# Mutating a nanobody against an HTH cro/C1-type domain-containing protein

Our target was an HTH cro/C1-type domain-containing protein, possibly just one domain of it.

Target sequence: MDWQKLLKEIYASGLTQKEMAKKLGVSQPWVNAVLQGRRGKKVSFDIGMAIKSLHETVKVKKIKQITYE

Starting nanobody, numbered sequentially along the chain: QVQLVESGGGLVQAGGSLRLSCAASRRIDDFSVMAWFRQAPGKEREFVAKIFVSVGVTTYGDSVKGRFTISRDNAEYLVYLQMDSLKPEDTAVYYCAAGYRVDGGNPTSYYAYWGQGTQVTVSS

Predicted structure:
């Protein structure tokens, strides 16, 4: 799983790094380190599931905005 | 000041069900995670279940997986623990907890706020 790619897509959706950290239960420095390529080779199972779920949520929200606006 | 209040504990026969509630004094989306822990006499607190409150991801301790379900209410102040197929080994005080950061794992040190606990007793 390419965690940097998923976090970059979540960040591009408009969430701040602080909001991402809160939603994922991690620190803001951890989010920044993954976005910059300094961390993210290994992610715990529960954090990985949270990242996947947040990523899917922002994709669905983007589709809803296009469809219902 | 954050307060967490558990309810719904009691006495139940083995094979029965209970639903625990945790009422928070703040909206639960102010937290990153909420969890249930339990403690039997003479034992350390054991992780039961947690929910990432914003995204709805849940994880469970091995001893309860498939039998217990953590969920949140639409009211955004309540977290539940549905306990099915209860066993005498599930007898414990159950605690609700909330935190801002977990960095993986389930150590009690990750949770800043705790309720007072509710007793669950499962008889043979």
């Amino acid at each position: 799983m390419d965690w940097q790619k998923l976090l970059k897509e979540i960040y591009a959706s408009g969430l701040t790094q602080k909001e991402m950290a809160k939603k994922l239960g991690v620190s803001q420095p951890w989010v920044n380190a993954v976005l910059q390529g300094r961390r993210g080779k290994k992610v715990s199972f529960d954090i990985g599931m949270a990242i996947k779920s947040l990523h899917e949520t922002v994709k669905v929200k983007k589709i809803k905005q296009i469809t219902y606006e | 000041q954050v307060q967490l209040v558990e309810s719904g504990g009691g006495l139940v026969q083995a094979g029965g069900s209970l639903r625990l509630s945790c009422a928070a004094s703040r909206r639960i989306d102010d937290f990153s995670v909420m969890a249930w822990f339990r403690q039997a006499p003479g034992k350390e607190r054991e992780f039961v279940a947690k929910i990432f409150v914003s995204v709805g991801v849940t994880t469970y301790g091995d001893s309860v997986k498939g039998r217990f379900t953590i969920s949140r209410d639409n009211a955004e102040y309540l977290v539940y623990l549905q306990m099915d197929s209860l066993k005498p080994e599930d007898t414990a005080v159950y605690y609700c907890a909330a935190g801002y950061r977990v960095d993986g794992g389930n150590p009690t040190s990750y949770y800043a706020y705790w309720g007072q606990g509710t007793q669950v007793t499962v008889s043979s």

Every structure and binding effect here came from a model's predictions, and none should be taken as an experimental result.

## 1. V57Y and D103V

The first variant, carrying V57Y and D103V, was predicted to bind worse than the starting design, our initial reference. The binder's V57, in CDR2, had rested against target M49, while its D103, in CDR3, had only grazed target G25, V26, S27 and I47. The variant could not be placed reliably on the target. Either the added bulk or the lost charge might have been responsible, and we kept neither mutation.

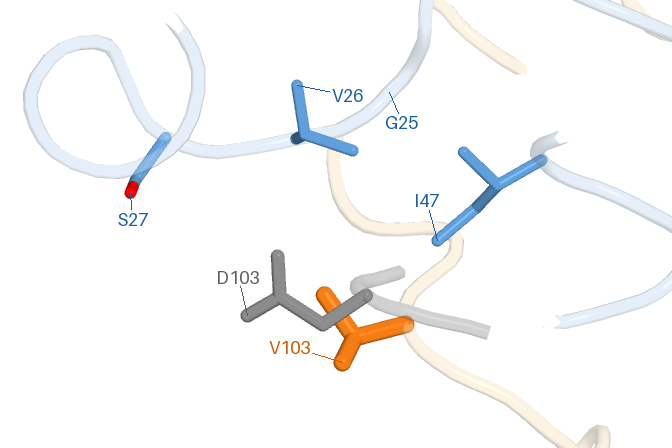
D103V near target G25, V26, S27 and I47, with the old side chain in gray, the new in orange and target residues in blue. Throughout, dashed lines are the polar contacts of just the one model drawn; only those that persist from model to model count as bonds in the text.

## 2. S32T

The calculation disfavored S32T. In CDR1, S32 had donated a hydrogen bond to the backbone of target K22, and with threonine the binding arrangement became uncertain. Threonine retains a hydroxyl, so perhaps there was no room for its extra methyl group.

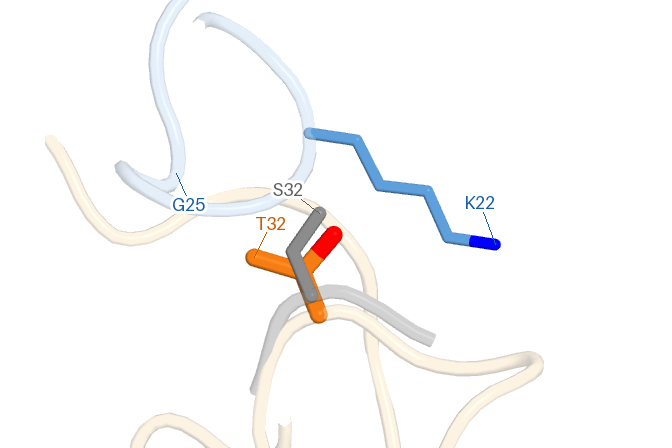
S32T beside target K22 and G25.

## 3. F52Y

With F52Y, predicted affinity decreased. The ring of F52, in CDR2, had nestled among target L24, D46, I47 and A50, but the tyrosine variant gave no trustworthy complex. Burying a hydroxyl in that largely nonpolar patch may have been costly, so phenylalanine stayed.

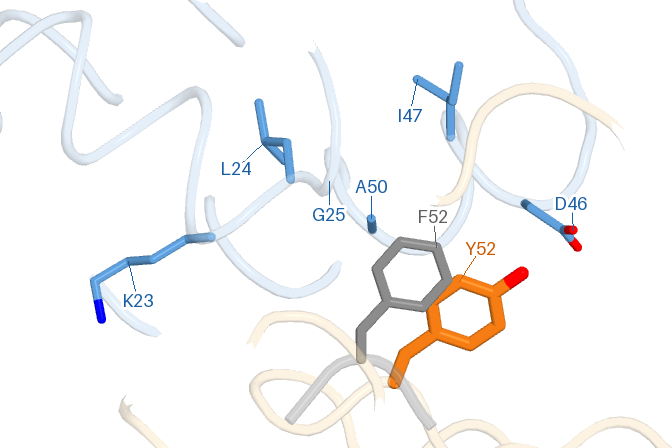
F52Y among target K23, L24, G25, D46, I47 and A50.

## 4. R101N

R101N left predicted binding essentially unchanged. At this CDR3 position, arginine and asparagine both leaned on target V26, suggesting that the long, charged side chain was dispensable. The binder's S54 also gained a hydrogen bond to target K23, but with no net benefit, the reference stood.

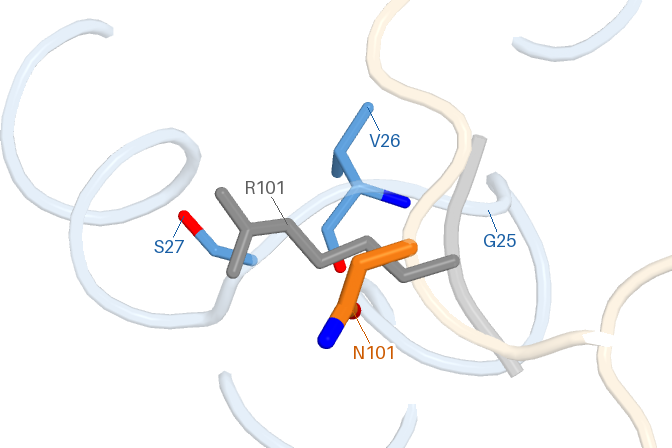
R101N alongside target G25, V26 and S27.

## 5. S32L

S32L was predicted to be harmful. Leucine lacks the hydroxyl through which serine had reached the target's K22 backbone, and no dependable binding mode emerged. Together with threonine, this suggested that the site needed something very small.

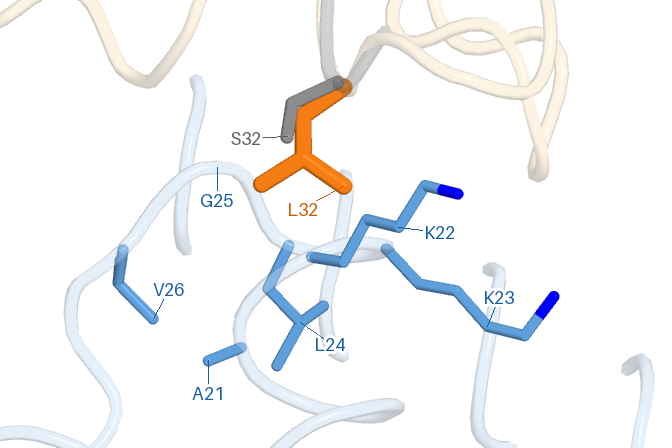
S32L, overlaid on the earlier design's pose, near target residues A21 through V26.

## 6. Y100G

The Y100G variant scored below the reference in the calculation, and its position on the target was unresolved. Y100 had merely brushed target G25, so direct contacts explained little. Trading an aromatic ring for flexible glycine may have loosened CDR3.

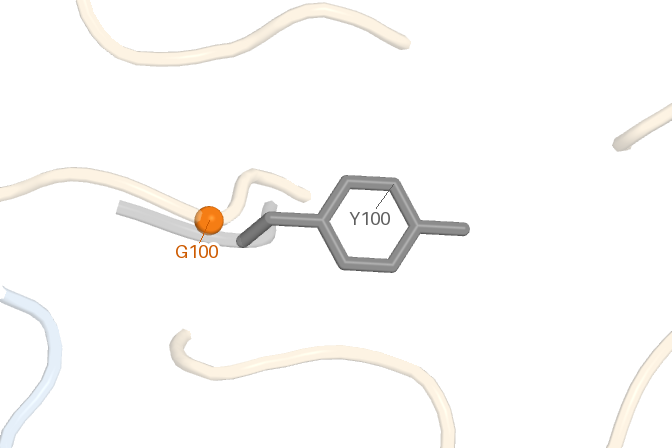
Y100G, with no target residue close enough to be drawn.

## 7. S32Y and V102H

Together, S32Y and V102H were predicted to bind worse, with no convincing placement on the target. Besides S32's hydrogen bond, this pair put V102's contacts at stake: a backbone-to-backbone hydrogen bond with target G25 and close contact with G25 and I47. Crowding at position 32 would fit the earlier variants, but histidine could also have contributed.

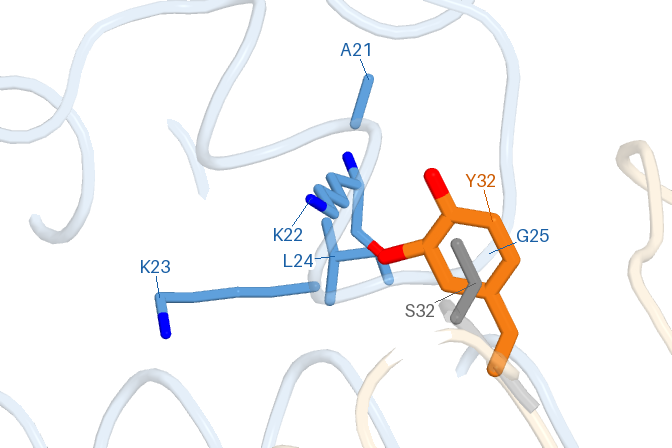
S32Y next to target A21, K22, K23, L24 and G25.

## 8. R101N and D103E

Combining R101N with D103E increased predicted affinity greatly, and this variant became the reference. As before, N101 kept the contact with target V26, and binder S54 gained its hydrogen bond to target K23. Where D103 had only skimmed the surface, E103 now lay against target V26 and W30.

Because R101N alone had been neutral, the gain pointed to D103E, at least in the company of N101. Glutamate's extra methylene presumably provided the reach that aspartate lacked, while preserving the negative charge.

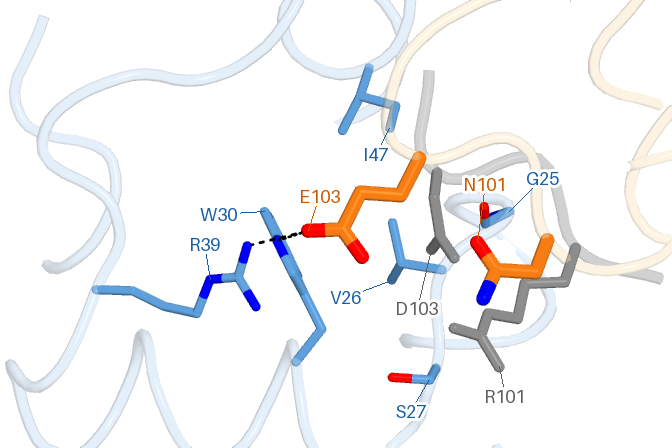
D103E and R101N with target G25, V26, S27, W30, R39 and I47.

## 9. Y110K

The calculation favored Y110K, and we carried it forward. Neither tyrosine nor lysine at this CDR3 position touched the target consistently, so contacts did not explain the gain. An indirect effect on loop shape or charge was possible.

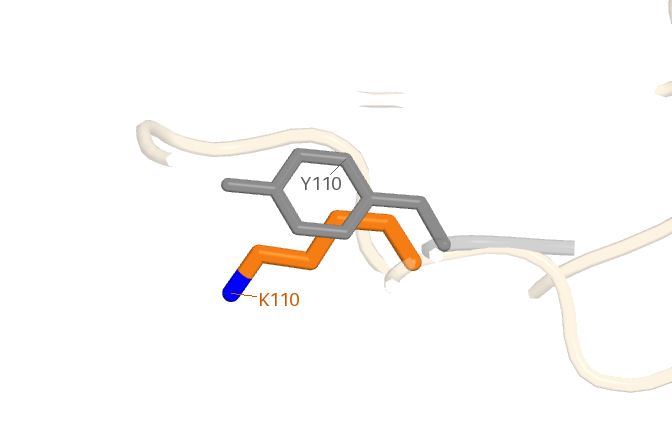
Y110K, with no target residue within drawing range.

## 10. V102I

V102I was predicted to be harmless but no improvement, so valine remained. Isoleucine preserved the backbone hydrogen bond with target G25 and lost valine's contact with I47. That suggested the main chain mattered more here than that side-chain contact.

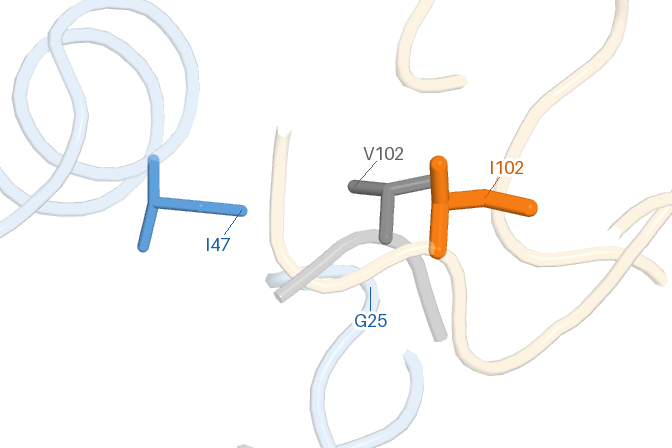
V102I beside target G25 and I47.

## 11. E103Y

Predicted affinity fell sharply with E103Y. In the current reference, E103 rested on target W30, hydrogen-bonded to S27 and formed a salt bridge with R39. Tyrosine spread across target V26, W30 and I47 but made neither polar interaction. Nonpolar contact apparently could not replace a well-placed carboxylate, and we kept glutamate.

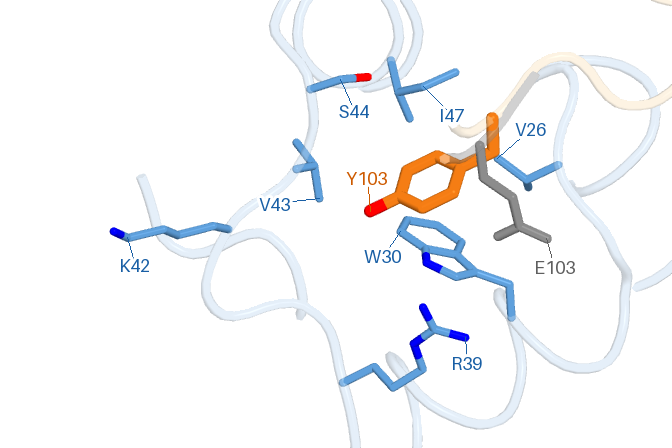
E103Y amid target V26, W30, R39, K42, V43, S44 and I47.

## 12. N101T

N101T was disfavored by the calculation. Both residues touched target V26, so the contacts offered no explanation. Threonine branches close to the backbone, unlike asparagine or arginine, and that may have suited the loop less well.

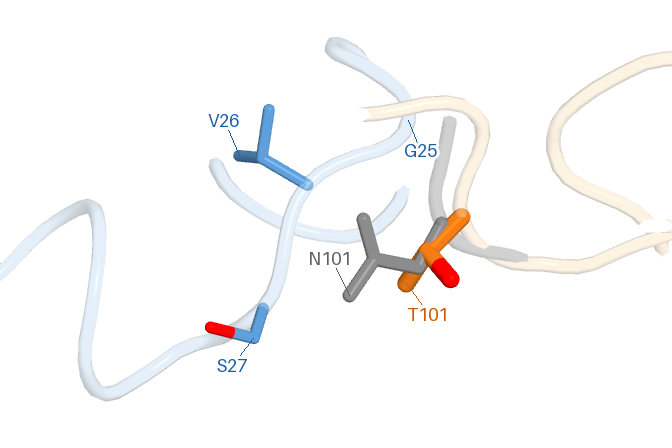
N101T near target G25, V26 and S27.

## 13. T59N

The T59N variant was predicted to bind worse. At this CDR2 position, threonine and asparagine both sat against target D46. With the partner unchanged, the reason was unclear, though compact threonine may simply have fitted better.

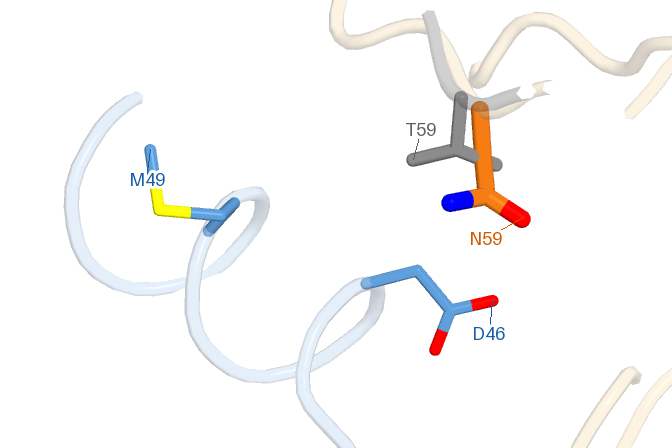
T59N next to target D46 and M49.

## 14. S54W and T59H

The pair S54W and T59H scored below the reference in predicted binding. In CDR2, W54 touched target K22 as well as K23, but gave up serine's hydrogen bond to K23. H59 added target F45 to the existing D46 contact. Broader contact thus brought no net benefit, although we could not assign the loss to either mutation.

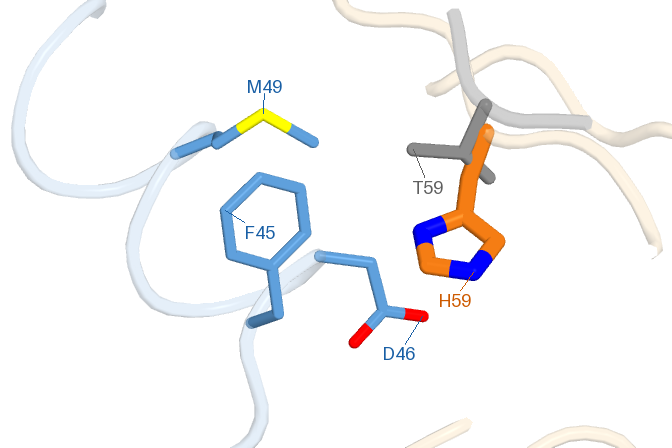
T59H with target F45, D46 and M49.

## 15. V55I

V55I was predicted to be harmful. V55, in CDR2, had fitted against target A50 and L54, whereas isoleucine touched A50 and K23. Meanwhile, the binder's neighboring S54 lost both its hydrogen bond and its close contact with target K23. One extra carbon seemed enough to disturb this part of the loop.

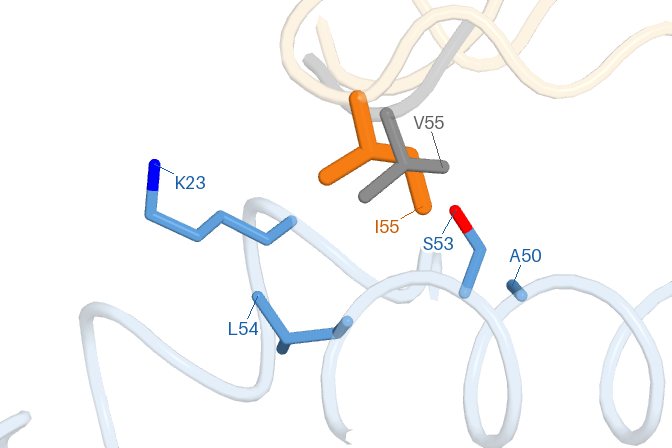
V55I among target K23, A50, S53 and L54.

## 16. P107A

With P107A, predicted affinity increased, and this variant became the reference. Neither residue made lasting contact with the target, leaving the gain without a direct explanation. Removing proline's backbone constraint may have let CDR3 settle more comfortably.

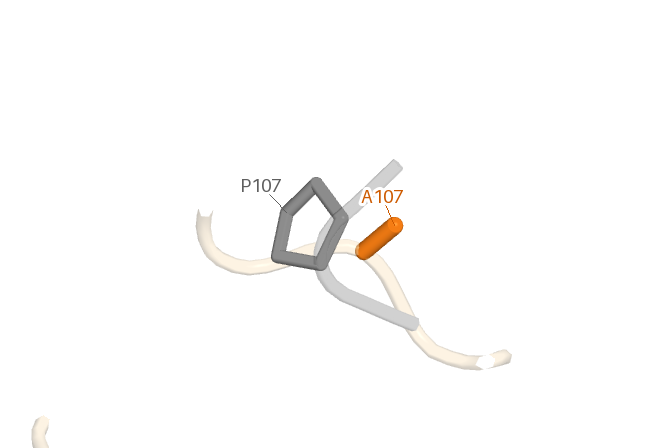
P107A, with no target residue near enough to show.

## 17. F52L and V102E

The variant with F52L and V102E was predicted to bind far worse, and its complex could not be modelled with confidence. F52L removed the ring that had contacted target L24, D46, I47 and A50. V102E put a charge on the residue whose backbone had bonded to target G25. Either could have been damaging, and we kept neither.

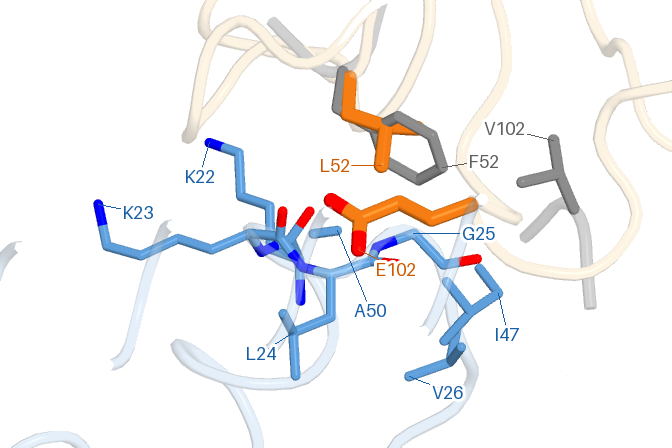
F52L and V102E, overlaid on the earlier design's pose, with target K22, K23, L24, G25, V26, I47 and A50.

## The resulting nanobody

The best design was variant 16, which carried R101N, D103E, P107A and Y110K. It was predicted to bind far better than the starting nanobody, with a confidently modelled interface.

Final sequence: QVQLVESGGGLVQAGGSLRLSCAASRRIDDFSVMAWFRQAPGKEREFVAKIFVSVGVTTYGDSVKGRFTISRDNAEYLVYLQMDSLKPEDTAVYYCAAGYNVEGGNATSKYAYWGQGTQVTVSS

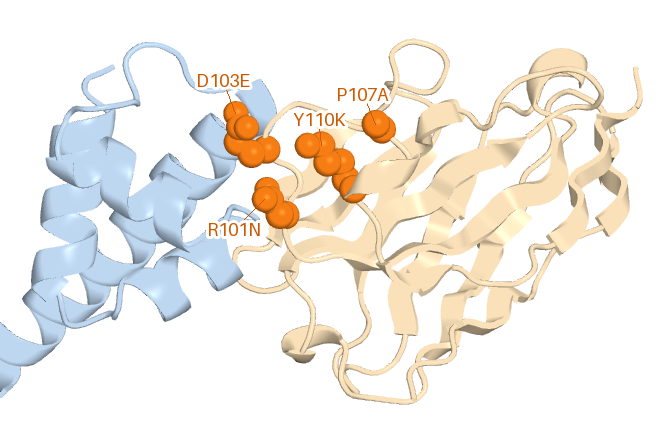
The whole final complex, with the target in pale blue, the binder in pale orange and side chains that differ from the start as orange spheres.

## What this target wanted from a binder

Against the target's helices, the predictions favored a close-fitting CDR2, with phenylalanine at binder position 52 covering target L24, D46, I47 and A50, and valine at 55 against A50 and L54. The binder's small S54 hydrogen-bonded to target K23, and its T59 rested on D46. Binder K50 formed a salt bridge with target D46 and binder V57 touched M49, though neither was tested alone. In CDR1, the D29 backbone and the S32 hydroxyl both bonded to target K22.

At the target's loop residues, the predictions favored a backbone hydrogen bond from binder position 102, valine or isoleucine, to G25, with N101 beside target V26. The clearest preference was for glutamate at binder position 103, long enough to lie on target W30 and pair with R39. Away from the contact surface, A107 and K110 were favored for reasons that remained uncertain.

The predictions argued against enlarging the binder's S32 or V55, adding a hydroxyl to F52, or introducing glycine at 100, threonine at 101 or asparagine at 59. They argued most strongly against the F52L and V102E pair, and against trading E103's charge for an aromatic ring.